# A nanobody against a SnoaL-like domain

The nanobody covers a patch of a SnoaL-like domain-containing protein from Pseudomonadota where hydrophobic and polar strand residues meet loops bearing both kinds of charge. None of these binders has been made or assayed, and all structures and outcomes are computed.

Target: MNDLERLSAERACEKIVKQFAIFNDLGELEKLANLFVEDGSFARPLDPENPTVGRSEILAMLEARAPRLSRHIMTNIVIDVEGPDEARGISYVSFLSTTDVEAARPVAAEAQLFVGEYHDRFVRMPEGWRLKSRKGSMTLILNS

Starting nanobody: EVQLVESGGGLVQAGGSLRLSCVASGITDSLEFMAWYRQPPGNERDWVATIAGSYTIYADSVKGRFTVSRDNAKNTLYLQMNSLEPEDTATYYCWDYQHNIWGQGTLVTVSS

A model of the two together, with the target as the first chain:
Amino acid sequence: MNDLERLSAERACEKIVKQFAIFNDLGELEKLANLFVEDGSFARPLDPENPTVGRSEILAMLEARAPRLSRHIMTNIVIDVEGPDEARGISYVSFLSTTDVEAARPVAAEAQLFVGEYHDRFVRMPEGWRLKSRKGSMTLILNS
Amino acid sequence: EVQLVESGGGLVQAGGSLRLSCVASGITDSLEFMAWYRQPPGNERDWVATIAGSYTIYADSVKGRFTVSRDNAKNTLYLQMNSLEPEDTATYYCWDYQHNIWGQGTLVTVSS
């Protein structure tokens, strides 16, 4: 794998990490689910040992949530390309949210700041790079 | 509509134990992310403990003495309080993260 191919794979996978957060925050849940392969898996940070398996099952789980205005901020995104069709990633996520979804902005967030991590596996499909698995975990909760 | 009702408060001597309950009604999904807060007389509301998915987290002042747990079948959050101290005297509130709803509180008084 030459340097250009490696850099392209790293950028594509990093874009997926960022898109997951953006689509989640904006309620673009079909686009979020389509970041996964058909049999992909997602373990939410709150429940790291119980992944949801399957693209359609992930979508259904996300659609069942109560409405919230949230921002997931991704930092420390490191992608390791392991081969032409395989990569792994680690990233930190920080997020704030409110249930006051109709208020004029800026709106007061709930007092909790959550910091967690994602450990990702990526595969290259004919249609591009996709998540094979994403496992979240909670590291810190700042309560005020 | 989601409602939370705390119970189990009362007067207890220092060194004693109490178990608080928080019963949720009107919820159609599990109580995945819940917390206990307390408000000492004349003071601000302080965080006590959180249960979030499989995680439990405690404030330093109660760690090792208090245990939070959940019974999803009964839609109930518990706070087991052991080795109570006069400084634990407060009104205890439960909070549901998903709906941002508070209970009305239950008073715990610890006498020396």
């Amino acid at each position: 794998m030459n340097d250009l191919e490696r850099l392209s794979a790293e950028r594509a996978c990093e874009k997926i990490v960022k898109q997951f957060a953006i689509f989640n925050d904006l309620g673009e849940l079909e686009k979020l689910a389509n970041l996964f392969v058909e049999d992909g898996s997602f373990a939410r940070p709150l429940d790291p040992e119980n992944p949801t398996v399957g693209r359609s099952e992930i979508l259904a789980m996300l659609e069942a949530r109560a409405p919230r205005l949230s921002r997931h901020i991704m930092t420390n995104i490191v992608i390791d390309v392991e081969g032409p069709d395989e990569a792994r990633g680690i990233s930190y996520v920080s997020f704030l949210s409110t249930t006051d979804v109709e208020a004029a902005r800026p709106v007061a967030a709930e007092a909790q700041l959550f910091v967690g991590e994602y450990h990702d596996r990526f595969v290259r499909m004919p249609e591009g790079w996709r998540l094979k698995s994403r496992k979240g975990s909670m590291t810190l909760i700042l309560n005020s | 509509e989601v409602q939370l009702v705390e119970s189990g408060g009362g007067l207890v001597q220092a060194g004693g134990s109490l178990r608080l309950s928080c019963v949720a009604s009107g919820i159609t999904d599990s109580l995945e992310f819940m917390a206990w807060y307390r408000q000492p007389p004349g003071n601000e509301r302080d965080w006590v403990a959180t249960i979030a998915g499989s995680y439990t987290i405690y404030a330093d002042s109660v760690k090792g003495r208090f245990t939070v747990s959940r019974d999803n079948a009964k839609n109930t959050l518990y706070l087991q309080m052991n080795s109570l101290e006069p400084e634990d005297t407060a009104t205890y509130y439960c909070w549901d993260y998903q709906h941002n709803i508070w209970g009305q509180g239950t008073l715990v008084t610890v006498s020396s």

Numbering runs sequentially along each chain, without an antibody scheme. At the start, binder F33, Y55 and I57 cover a hydrophobic stretch formed by target L46, P48, F114, M138 and I141. Binder E32 pairs with target R44, while CDR3 lies along target A66, R68, S97, T99, E110 and Q112.

Each trial makes substitutions in the incumbent, the best design so far, and is compared with it.

## Trial 1: E32W/W95Y

E32W in CDR1 and W95Y in CDR3 together score below the starting design. Tryptophan cannot reproduce E32's salt bridge to target R44, and tyrosine offers target Q112 a smaller ring. The variant cannot be placed reliably on the target, and either substitution could be responsible.

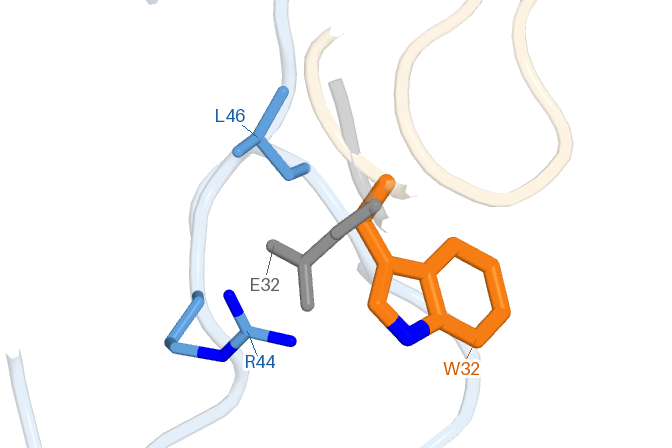
E32W laid onto the earlier pose near target R44 and L46, with the old side chain gray, the new one orange and target residues blue. Throughout, dashed lines are the polar contacts of just the one model drawn; the text follows the consensus of the predictions, so the two can differ.

## Trial 2: Y55W

Y55W, in CDR2, is predicted to weaken binding. The tyrosine rests against target L46, P48 and M138 and hydrogen-bonds to the M138 backbone. Tryptophan's placement is uncertain, but its larger ring may fit this space poorly.

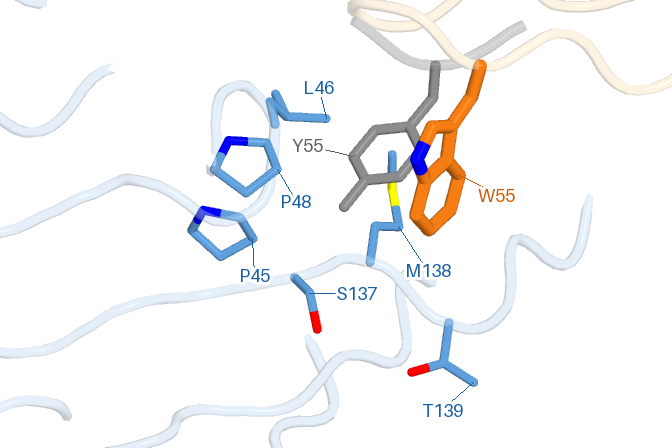
Y55W among target L46, P48 and M138.

## Trial 3: G53R/N100L

Combining G53R in CDR2 with N100L in CDR3 is predicted to be deleterious. G53 only grazes target L46, while N100 lies against target T99 and E110. Arginine might crowd the loop, or leucine might suit those polar neighbors poorly; no dependable model settles the question.

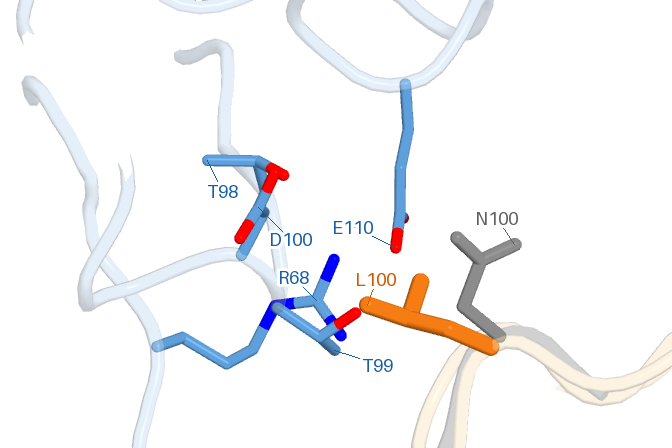
N100L laid onto the earlier pose beside target T99 and E110.

## Trial 4: S30R/T50S/H99W

S30R in CDR1, T50S in CDR2 and H99W in CDR3 jointly score above the starting design and give a new incumbent. Where S30 had no stable partner, R30 forms a salt bridge with target D47 and touches N50, although it also nears the positive R44. Binder W99 rests on target A66, whereas histidine only brushed T99. Position 50 stays marginal to target N143.

Elsewhere, binder F33 gains target I141, binder Y97 gains target L46, and binder E32 approaches the like-charged target D47. Binder S54 and Y55 lose their hydrogen bonds to the target backbone, and Y55 leaves L46. The gain cannot be assigned to any one substitution.

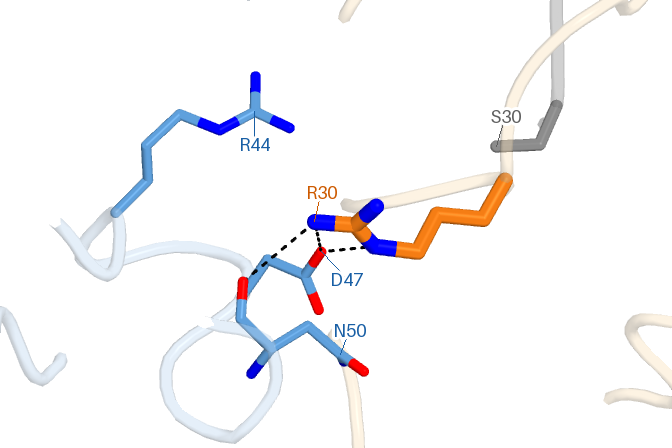
S30R with target R44, D47 and N50.

## Trial 5: Y55M/I57D

The CDR2 pair Y55M/I57D is predicted to destabilize the complex severely. It removes the ring lying on target P48 and M138 and introduces a charge where isoleucine skimmed target I141. Both plausibly mismatch this nonpolar surface, though the variant's binding mode is unresolved.

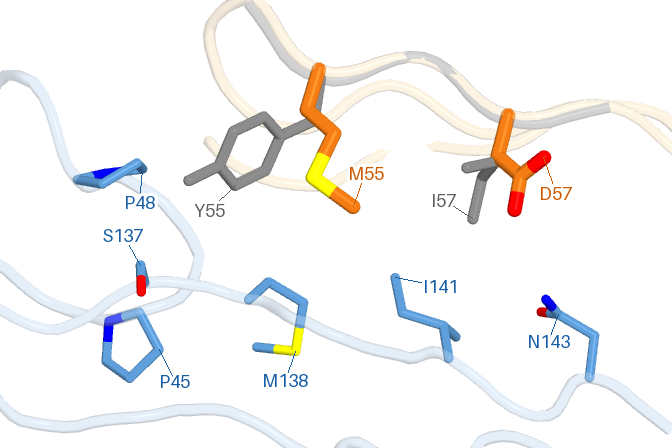
Y55M/I57D laid onto the earlier pose near target P48, M138 and I141.

## Trial 6: R30H

R30H scores level with the incumbent, so R30 stays. Histidine gives up the contacts with target D47 and N50 and only brushes R44, M61 and A64. The salt bridge therefore seems to be worth little overall, perhaps because repulsion from target R44 offsets it.

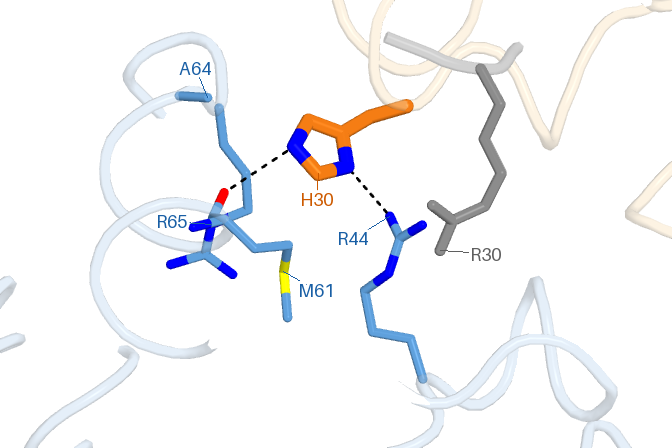
R30H near target R44, M61 and A64, with the old binder laid onto the new pose.

## Trial 7: E32Y/F33K

With E32Y/F33K in CDR1, the design scores far below the incumbent. Tyrosine lacks the charge that pairs with target R44, and lysine replaces a ring nestled among target L46, F114 and I141. Burying a charge there would probably be costly, but no credible complex emerges and the effects cannot be separated.

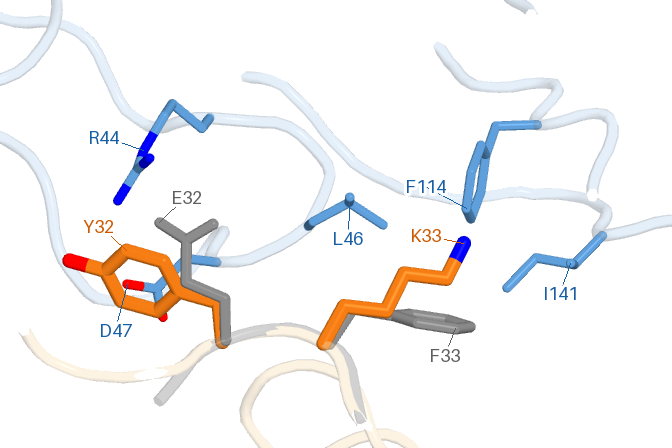
E32Y/F33K laid onto the earlier pose near target R44, L46, F114 and I141.

## Trial 8: Y97E

Y97E, in CDR3, is predicted to bind far more weakly. Y97 lies against target L46, R68 and F114, hydrogen-bonds to S97, and uses its backbone to bond with R68. The variant's geometry is uncertain, but the loss suggests that a possible charge pair with R68 cannot replace a ring serving both nonpolar and polar neighbors.

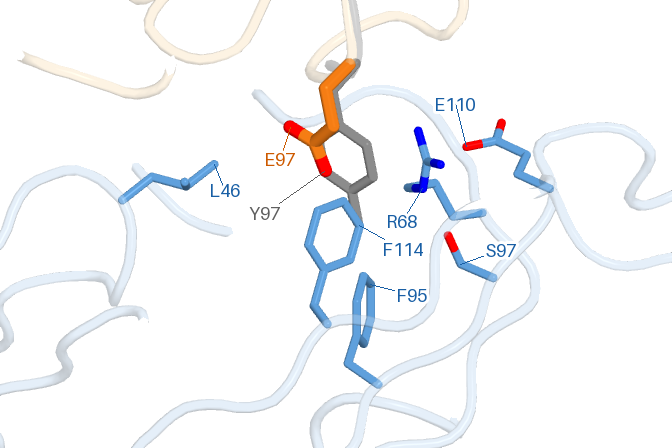
Y97E with target L46, R68, S97 and F114.

## Trial 9: I57Y

I57Y is predicted to be neutral and is not kept. Isoleucine only skims target I141, whereas tyrosine settles against M138 and I141 and hydrogen-bonds to the M138 backbone. The added contacts do not explain the unchanged outcome.

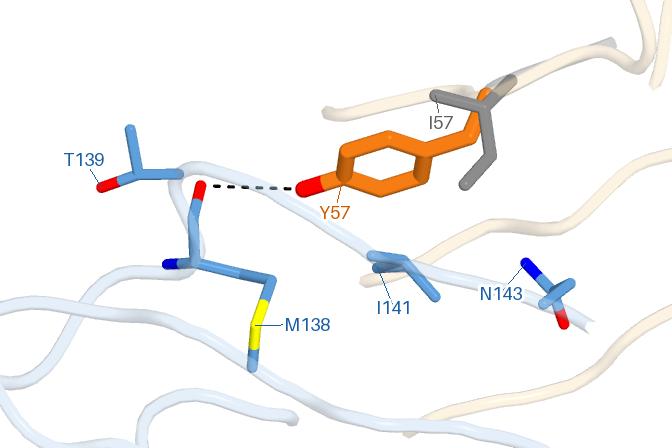
I57Y beside target M138 and I141.

## Trial 10: Y97N/W99H

Y97N/W99H, both in CDR3, scores below the incumbent. Asparagine is short for the tyrosine's span across target L46, S97 and F114, and histidine offers less surface to target A66. Lost aromatic contact is a plausible cause, although the variant has no trustworthy placement.

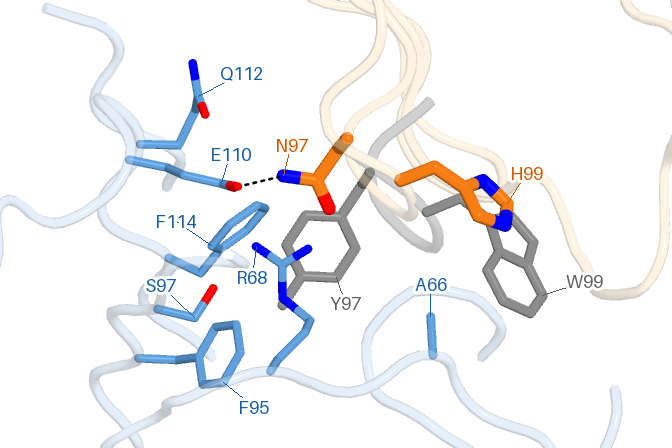
Y97N/W99H near target A66, R68, S97 and F114.

## Trial 11: Y55R/Y97M/Q98D

A large drop in predicted binding follows Y55R/Y97M/Q98D. The rings facing target M138 and F114 both disappear, while CDR3's Q98 had only glancing contact with target A64, R65, A66 and R68. The new arrangement is unresolved, and the lost rings make it impossible to judge the aspartate separately.

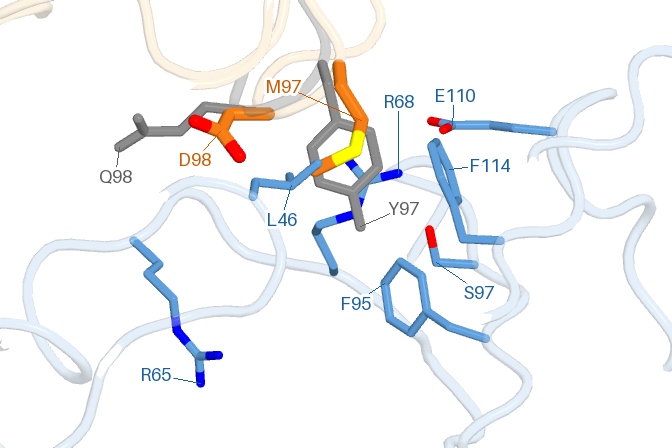
Y97M/Q98D near target L46, R65, R68 and F114.

## Trial 12: F33Y/I57T

F33Y/I57T scores about the same as the incumbent, which stands. Y33 retains target L46, F114 and I141, reaches Q112 and hydrogen-bonds to N143, while T57 has no lasting contact. Binder D29 gains a salt bridge to target R44, and binder E32 no longer sits close to target D47. The substitutions may each be neutral or may cancel.

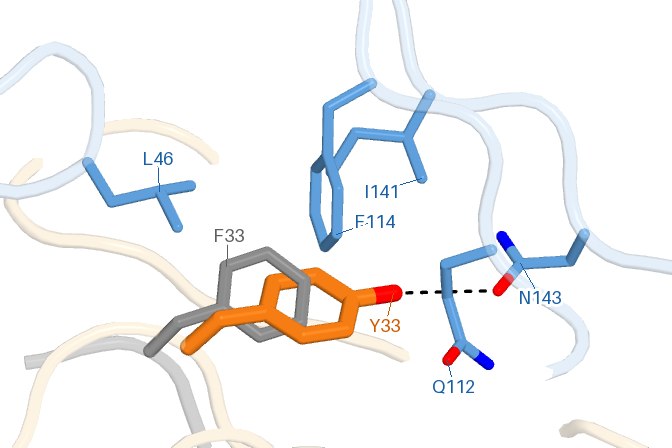
F33Y among target L46, Q112, F114, I141 and N143.

## Trial 13: A52V/Y97N

Pairing A52V in CDR2 with Y97N is predicted to be strongly deleterious. Valine adds bulk where alanine only grazed target L46, and asparagine again removes the ring beside target R68 and F114. The fall is larger than in trial 10, but different partner substitutions and an uncertain structure prevent blaming valine alone.

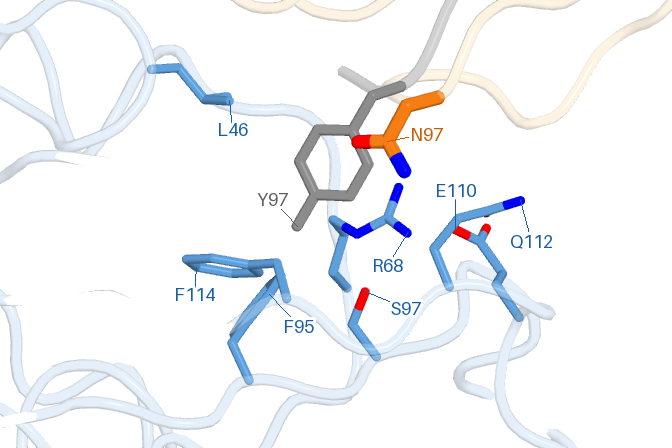
Y97N with target L46, R68, S97 and F114.

## Trial 14: G53N

G53N is predicted to bind more tightly and becomes the incumbent. Glycine had no consistent partner, whereas asparagine rests against target D47 and hydrogen-bonds to it. Binder Y55 also regains its bond to the target M138 backbone, while binder R30 leaves target N50. A compact, neutral donor appears to suit this acidic spot, where the longer arginine, tried only alongside N100L, brought no gain.

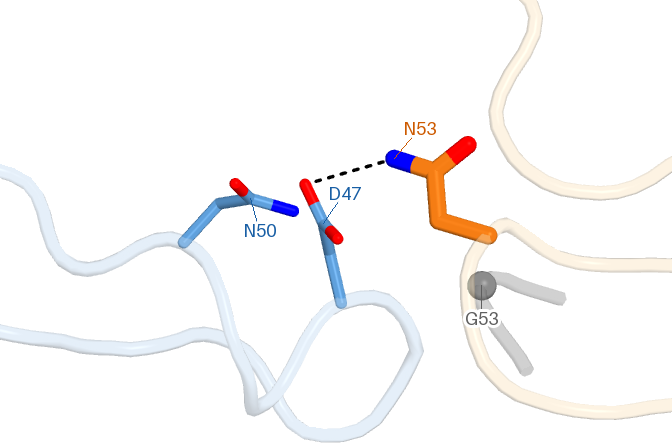
G53N beside target D47 and N50.

## Trial 15: F33Y/Q98E

F33Y/Q98E is predicted to stabilize the complex, and both substitutions are carried forward. Y33 keeps the same target partners, L46, F114 and I141. E98 turns glutamine's glancing contacts into a firmer fit against target A66, with a hydrogen bond to its backbone. Binder Y55 again loses its bond to target M138.

The new contacts point toward E98, and nearby target R65 and R68 may welcome its charge, but neither substitution is tested alone.

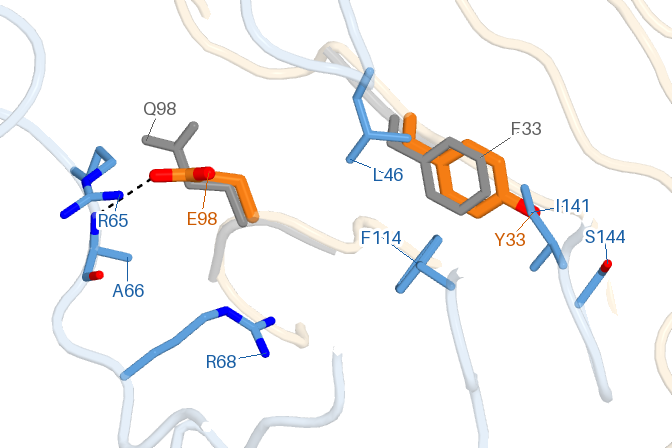
F33Y/Q98E with target L46, A66, R68, F114 and I141.

## Trial 16: Y55F

Y55F is predicted to be beneficial and is kept. In the incumbent, Y55 touches target M138 without hydrogen-bonding to it, whereas phenylalanine contacts L46, M138 and I141. Dropping a hydroxyl with no target partner probably lets the ring sit better on this hydrophobic surface.

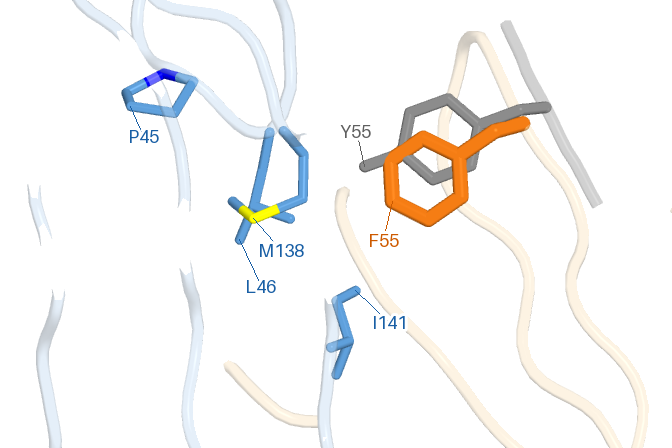
Y55F against target L46, M138 and I141.

## The overall best design

The best design carries S30R/F33Y/T50S/G53N/Y55F/Q98E/H99W. It scores far above the starting nanobody, and its interface is predicted with confidence.

Final nanobody: EVQLVESGGGLVQAGGSLRLSCVASGITDRLEYMAWYRQPPGNERDWVASIANSFTIYADSVKGRFTVSRDNAKNTLYLQMNSLEPEDTATYYCWDYEWNIWGQGTLVTVSS

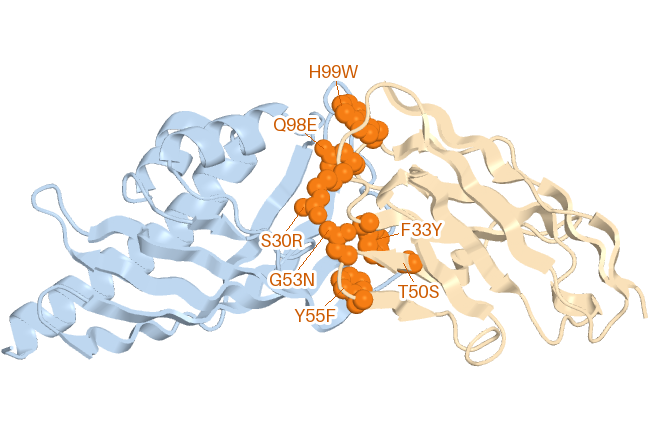
The whole final complex, with the target pale blue, the binder pale orange and side chains that differ from the start as orange spheres.

## What this target wants

The predictions favor aromatic coverage of target L46, F114, M138 and I141. That means tyrosine at binder position 97, phenylalanine or tyrosine at 33, and phenylalanine at 55, where tryptophan fares worse. Every variant that removes one of these rings scores lower, although only Y97E isolates such a loss.

Around this core, the models favor a small hydrogen-bond donor at binder 53 for target D47. With less direct evidence, they support binder E32 for target R44, binder E98 and W99 for target A66, and a polar binder N100, which hydrogen-bonds to target T99 and E110 in the final model. Binder Y37 and W95 hold target Q112.

Binder positions 30 and 57 appear more tolerant, and extra contacts there need not improve predicted binding. The predictions argue chiefly against shrinking the core rings or introducing charges onto the hydrophobic patch.